# Fitting a minibinder to a phage CII family protein

The starting design was a 65-residue minibinder whose two helices lay against a largely helical surface of its target, a phage regulatory CII family protein.

Target sequence: MDKLTAAIQEVAEDYGYKRLAAAVGCPYQVLVNQCNPINDRPISLRKFWLMFSITKDMRLLVAFLDEIGAVAVAKGKRDEDASLFDLVVNHQVAAGTVAQVIRQALEDGLITAEEARDIRNAIRAEIDCLTALESELMEMAEPRLAKA

Starting binder: DDDDDDDEAFEEALEAFFEANMEFLELLKDGGPVNPEELLEAFMELQRAFEKIVESFERAEERNQ

A model of the two together, with the target as the first chain:
Amino acid sequence: MDKLTAAIQEVAEDYGYKRLAAAVGCPYQVLVNQCNPINDRPISLRKFWLMFSITKDMRLLVAFLDEIGAVAVAKGKRDEDASLFDLVVNHQVAAGTVAQVIRQALEDGLITAEEARDIRNAIRAEIDCLTALESELMEMAEPRLAKA
Amino acid sequence: DDDDDDDEAFEEALEAFFEANMEFLELLKDGGPVNPEELLEAFMELQRAFEKIVESFERAEERNQ
């Protein structure tokens, strides 16, 4: 079972299969079968994005981007040859981490010193990713502006 | 209760960031040509949404001092 299939199943379980099936507009048993890796029936790309839009669970996006093979920079190492696509993936992984640590801290109703440190570290990592992505996007725009 | 209001602001900031992130990704998902200025503007909106998360966190930290 690959990571994308596992993430789909975990998110559907956490959100609730009945609730998700109603929102997606498909029968409950169809959704359960499509999220079950044993049945080996892949969810269509459009249904996947609909599930992501409904649940807003970043685990789906992180697993999807990981599947398409651009995960080497998730450890925080800079790769000067990184493409725009790799920079977007790094940002999505860091963004998902921010959301996860914040939601975990809010579950116990009080942000402890350890949880605050985790949130600050996640925020810093995302800022680094956004900064790198901004630089790349500005370079993409600058050649047109320089020529004009 | 002020604690509940701060938690709702955190959740709203997370949702706004997620929505801006989805809009940014929609420009990229087709893999076709993208206007670099449109992409940069969507990215700047994403950055502003992320700043709200940081602001909400800083307010929550100040209350826990």

The binder's first helix followed the target from His91 to Leu106, with binder Asn21 hydrogen-bonded to target His91 and Gln92. The second helix covered a mostly hydrophobic strip from target Ala116 to Ala141, and binder Glu61 formed a salt bridge with target Arg120. All structures and binding effects described here were computed, not measured.

Each round mutated the running best, which was replaced only when predicted binding improved. Mutated residues always belong to the binder.

## The second helix and the connecting loop

Round 1 changed Phe43 to Leu, removing a ring that lay against target Leu130, Leu133, Glu134 and Leu137. Predicted binding was much stronger, and the mutation was kept. Leu43 touched target Leu133 and Glu134, while binder Leu40 reached Glu134 and binder Leu46 and Gln47 reached target Leu130. The smaller side chain probably let the helix settle closer.

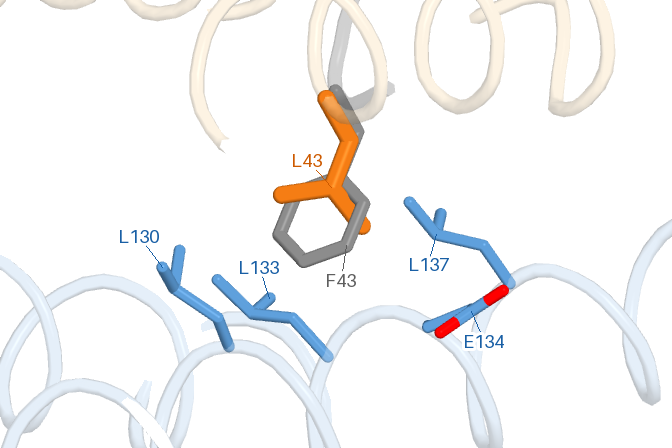
Phe43 to Leu, with the old side chain gray, the new one orange, and target Leu130, Leu133, Glu134 and Leu137 blue. Here and below, any dashes link polar atoms that lie close in one sampled model; the text counts only contacts that most of the models share.

In round 2, Leu39 to Glu altered a residue resting on target Leu137. The result was a large predicted loss. The binder could no longer be placed reliably, plausibly because a carboxylate is costly to bury against leucine.

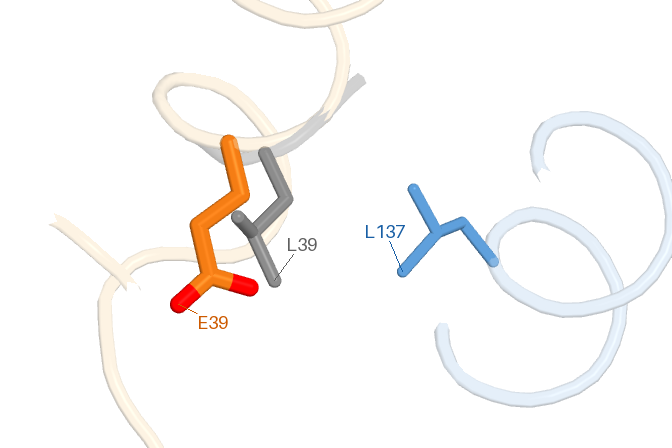
Leu39 to Glu, overlaid on the earlier pose beside target Leu137.

Round 3 paired Phe18 to Glu with Leu28 to Tyr. Phe18 by then touched target Ala95 and Ala99, and Leu28, in the loop, touched Val88. The modelled interaction got stronger, and both mutations were carried forward. Glu18 formed a salt bridge with target Arg103, while Tyr28 spread across target Leu84, Phe85 and Val88. Charge pairing, broader packing or both may have helped.

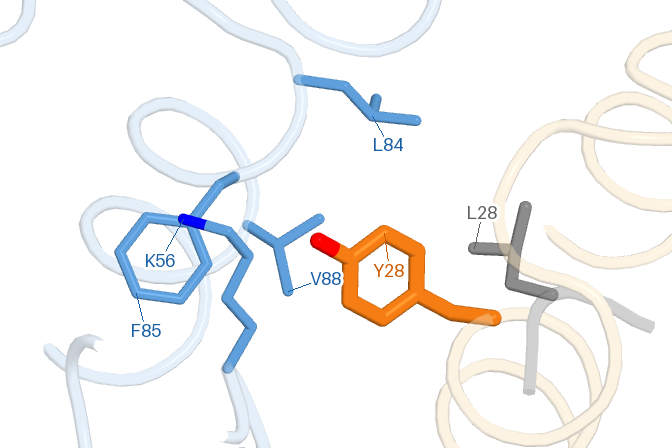
Leu28 to Tyr, with target Lys56, Leu84, Phe85 and Val88.

Round 4 tried Gln47 to Met, where glutamine touched target Leu130 and hydrogen-bonded to Glu134. Predicted binding was about the same, so Gln47 stayed. Methionine lay against both residues, perhaps making up in packing for the lost hydrogen bond.

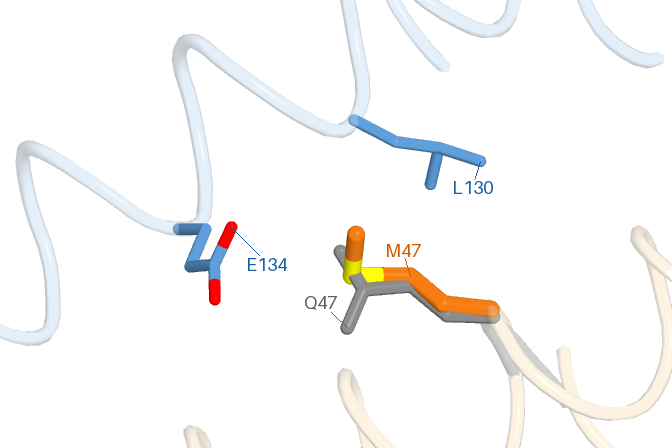
Gln47 to Met beside target Leu130 and Glu134.

## Along both helical faces

Round 5 combined Phe10 to Trp, Asn21 to Gly and Glu61 to Met. Phe10 touched target Ile102 and Leu106, and the other two held their original polar links. Together the mutations were predicted to diminish binding greatly. Trp10 added target Ile111 and Ile119, and Met61 met Ile111 and Ala116, but Gly21 had no lasting contact and the binder shifted. The new packing apparently could not offset the lost hydrogen bonds and salt bridges, and glycine may also have loosened the helix.

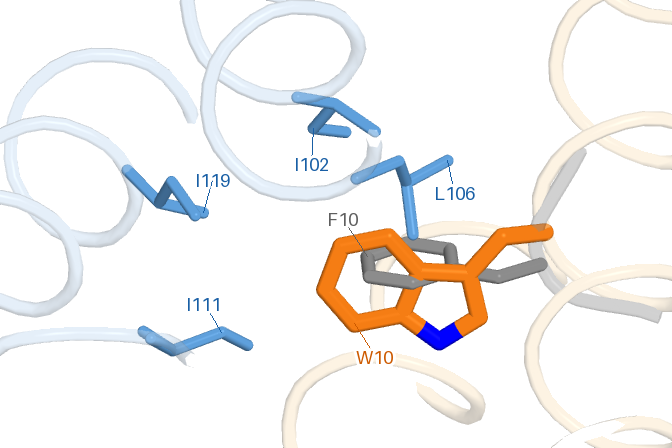
Phe10 to Trp among target Ile102, Leu106, Ile111 and Ile119.

Round 6 changed Leu39 to Ala, opposite target Leu137, and Phe50 to Gly, where the ring sat among target Val98, Ile123, Glu126, Ile127 and Leu130. Predicted binding was far weaker, with no dependable placement. Both mutations removed hydrophobic surface, a likely cause, though their shares could not be separated.

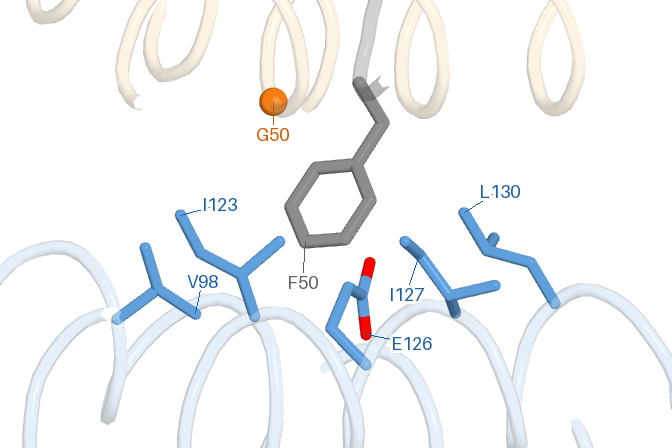
Phe50 to Gly, with target Val98, Ile123, Glu126, Ile127 and Leu130.

Round 7 brought Phe10 to Leu, Leu39 to Val and Lys52 to Arg. Phe10 touched target Ile102 and Leu106, Leu39 touched Leu137, and Lys52 had no regular partner. A predicted loss followed. All three positions kept the same contacts or lack of them, which explained little. Valine's shorter reach and lower helix preference may have contributed.

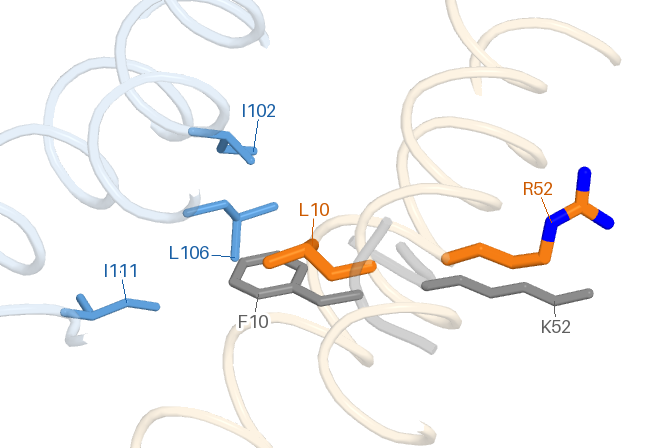
Phe10 to Leu and Lys52 to Arg, with target Ile102, Leu106 and Ile111.

Round 8 joined Pro33 to Arg, Leu40 to Glu and Glu61 to Arg. Pro33, in the loop, made no lasting contact, Leu40 lay on target Glu134, Leu137 and Met138, and Glu61 paired with target Arg120. The modelled interaction got much weaker, and the binder's position became uncertain. Repulsion was a plausible reason, since the old pose would put like charges beside target Glu134 and Arg120.

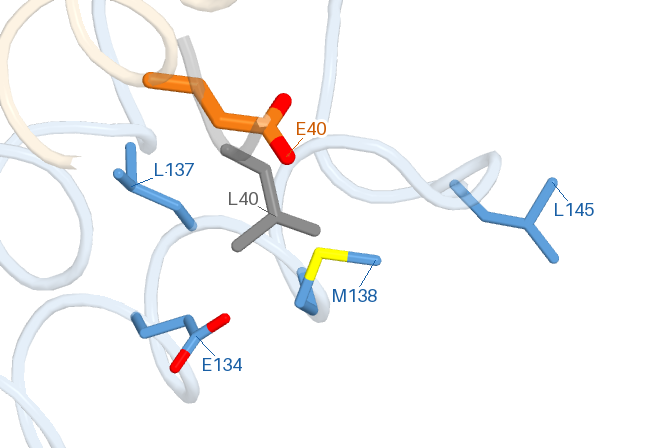
Leu40 to Glu, with target Glu134, Leu137, Met138 and Leu145.

Round 9 comprised Glu11 to Asp, Glu37 to Val and Leu46 to Tyr. Glu11 had a salt bridge to target Arg103, while Glu37 and Leu46 touched target Ala141 and Leu130, respectively. The predicted loss was large. Asp11 lost the bridge, Val37 met target Arg144, and Tyr46 contacted target His91 and Leu130 and hydrogen-bonded to Glu126. Binder Leu40 and Gln47 gave up some packing, suggesting that the ring wedged the helix outward.

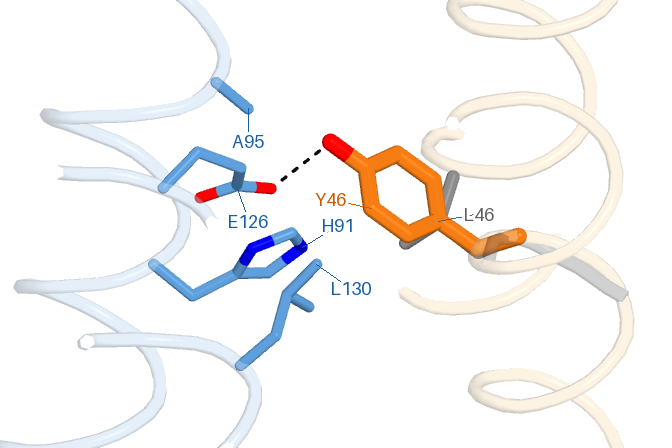
Leu46 to Tyr among target His91, Ala95, Glu126 and Leu130.

Round 10 changed Leu43 to His, at a site then touching target Leu133, Glu134 and Leu137. Predicted binding fell sharply, and no clear pose emerged. Since leucine had also outperformed phenylalanine, this site seemed to prefer a nonpolar side chain without a rigid ring.

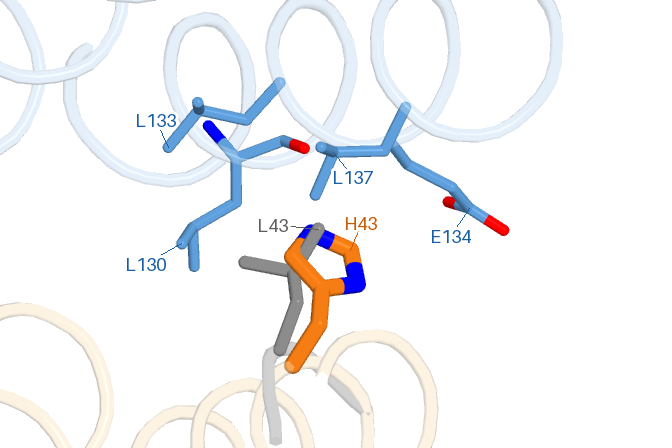
Leu43 to His, overlaid on the earlier pose with target Leu130, Leu133, Glu134 and Leu137.

## The ends of the interface and the core between them

Round 11 combined Phe10 to Leu, Ala60 to Val and Asn64 to Gln. Phe10 lay on target Ile102 and Leu106, Ala60 grazed target Ile111, and Asn64 hydrogen-bonded to that residue's backbone. The set was predicted to boost binding and became the running best. Leu10 and Val60 kept the earlier contacts, Gln64 retained the hydrogen bond while packing against target Leu110 and Ile111, and binder Asp7 reached target Leu106. Glutamine's extra length may have helped, but was not tested alone. Leu10 had now appeared in both a loss and a gain, leaving its own effect unclear.

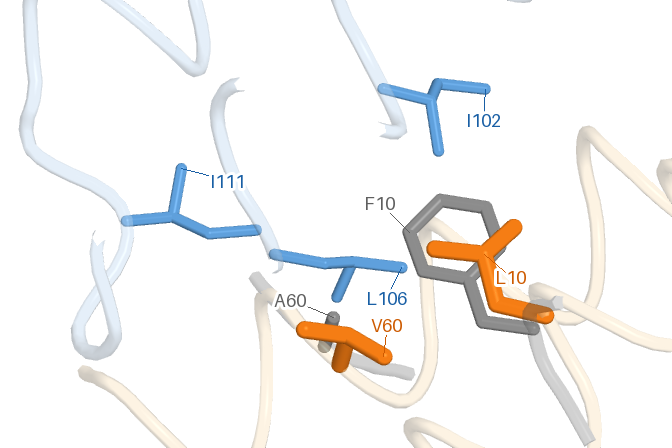
Phe10 to Leu and Ala60 to Val, with target Ile102, Leu106 and Ile111.

Round 12 tried Tyr28 to Phe, against target Leu84 and Val88, with Leu46 to Phe, against Leu130. The modelled interaction weakened greatly. Phe28 only brushed target Val88. Phe46 added target His91 and Glu126, but binder Phe50 lost target Val98. As in round 9, a ring at position 46 may have crowded the core, though the reduced loop contact could also have mattered.

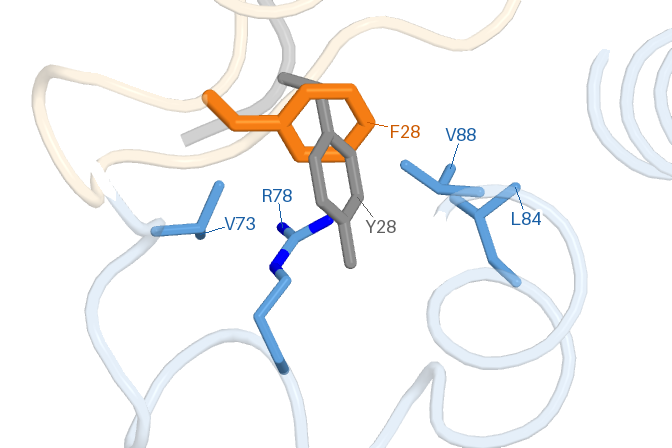
Tyr28 to Phe, with the old binder overlaid on the new pose near target Val73, Arg78, Leu84 and Val88.

Round 13 introduced Asp1 to Ser, Glu18 to Asp and Ser56 to Ala. Of the old residues, only Glu18 had a consistent partner, target Arg103. Predicted binding hardly moved, and the running best stood. The shorter Asp18 lost the salt bridge, which therefore looked dispensable, perhaps because binder Glu11 also paired with that arginine.

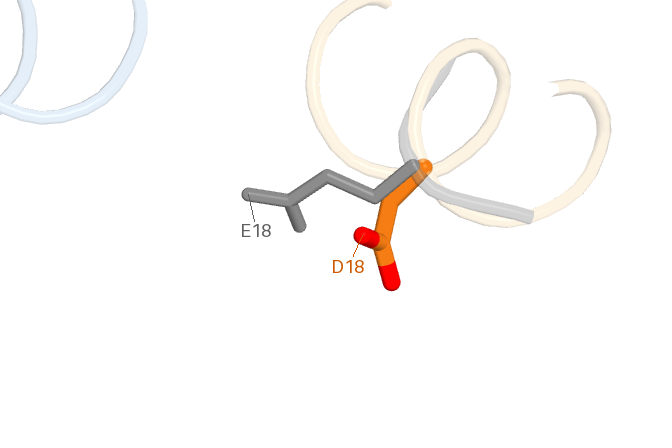
Glu18 to Asp, with the old binder overlaid on the new pose.

Round 14 changed Glu11 to Gln and Val60 to Ile, where Glu11 paired with target Arg103 and Val60 skimmed Ile111. The modelled interaction was essentially unchanged, and neither mutation was kept. Gln11 lost the bridge, while Ile60 gained packing on target Ile111 as binder Gln64 lost it, possibly an even trade.

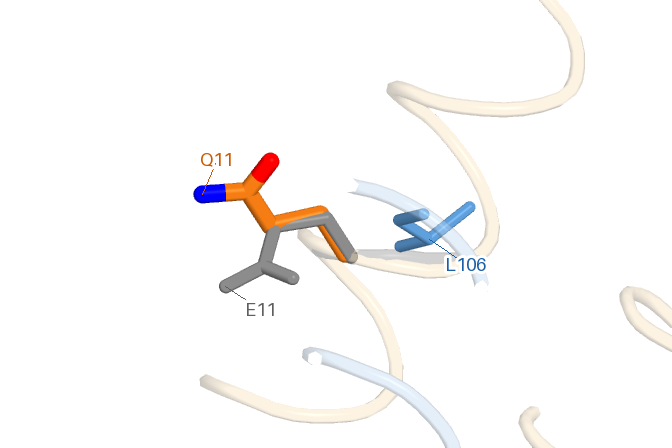
Glu11 to Gln near target Leu106, with the old binder overlaid on the new pose.

Round 15 grouped Leu14 to Trp, Phe50 to Trp and Val60 to Ala. Leu14 touched target Ala99, Ile102 and Arg103, Phe50 filled the site around target Val98 and Ile127, and Val60 grazed Ile111. A large predicted loss resulted, without a trustworthy pose. The tryptophans probably overfilled the space between the helices.

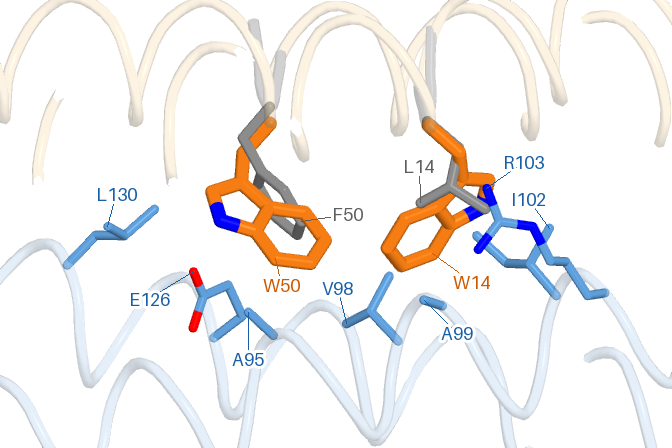
Phe50 to Trp and Leu14 to Trp, overlaid on the earlier pose with target residues including Val98, Ala99, Ile102 and Leu130.

Round 16 tested Ile53 to Val, at a position in light contact with target Ile102. Predicted binding stayed level, and Ile53 remained. Valine made the same glancing contact, suggesting that the extra carbon mattered little.

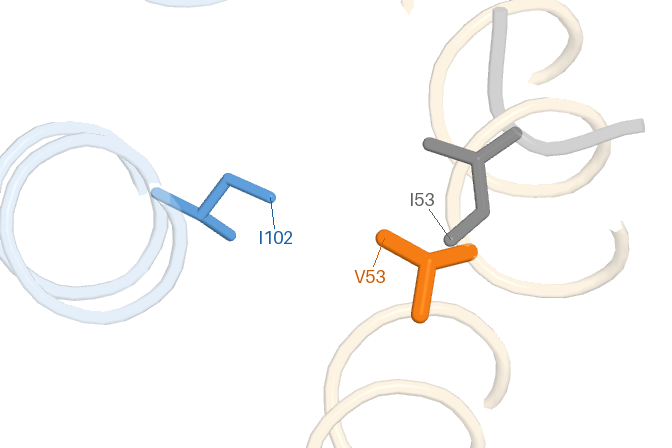
Ile53 to Val beside target Ile102.

## The whole interface

The best design came from round 11, with predicted binding far stronger than at the start. It carried Phe10 to Leu, Phe18 to Glu, Leu28 to Tyr, Phe43 to Leu, Ala60 to Val and Asn64 to Gln.

Final binder: DDDDDDDEALEEALEAFEEANMEFLELYKDGGPVNPEELLEALMELQRAFEKIVESFERVEERQQ

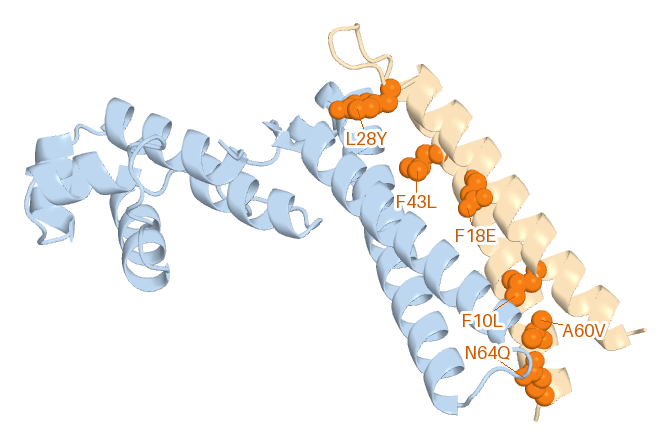
The final complex, with the target pale blue, the binder pale orange and side chains that differ from the start as orange spheres.

The predictions favored a closely fitted hydrophobic face on the binder's second helix: leucines at 39, 40, 43 and 46 and phenylalanine at 50, covering the target from Ile123 to Met138. Single mutations supported Leu39 and Leu43, while the others rested on combined changes.

Around that core, the favored binder had Leu14 against target Ile102, Tyr28 over Leu84 and Val88, and Gln64 at Ile111. It kept Asn21's hydrogen bonds and placed acidic side chains opposite target Arg103 and Arg120. Binder positions 47, 53 and 60 tolerated modest changes. The predictions argued against putting polar groups on the leucine face, stripping core side chains, facing like charges, or adding bulky rings to the core, even when those rings reached more of the target.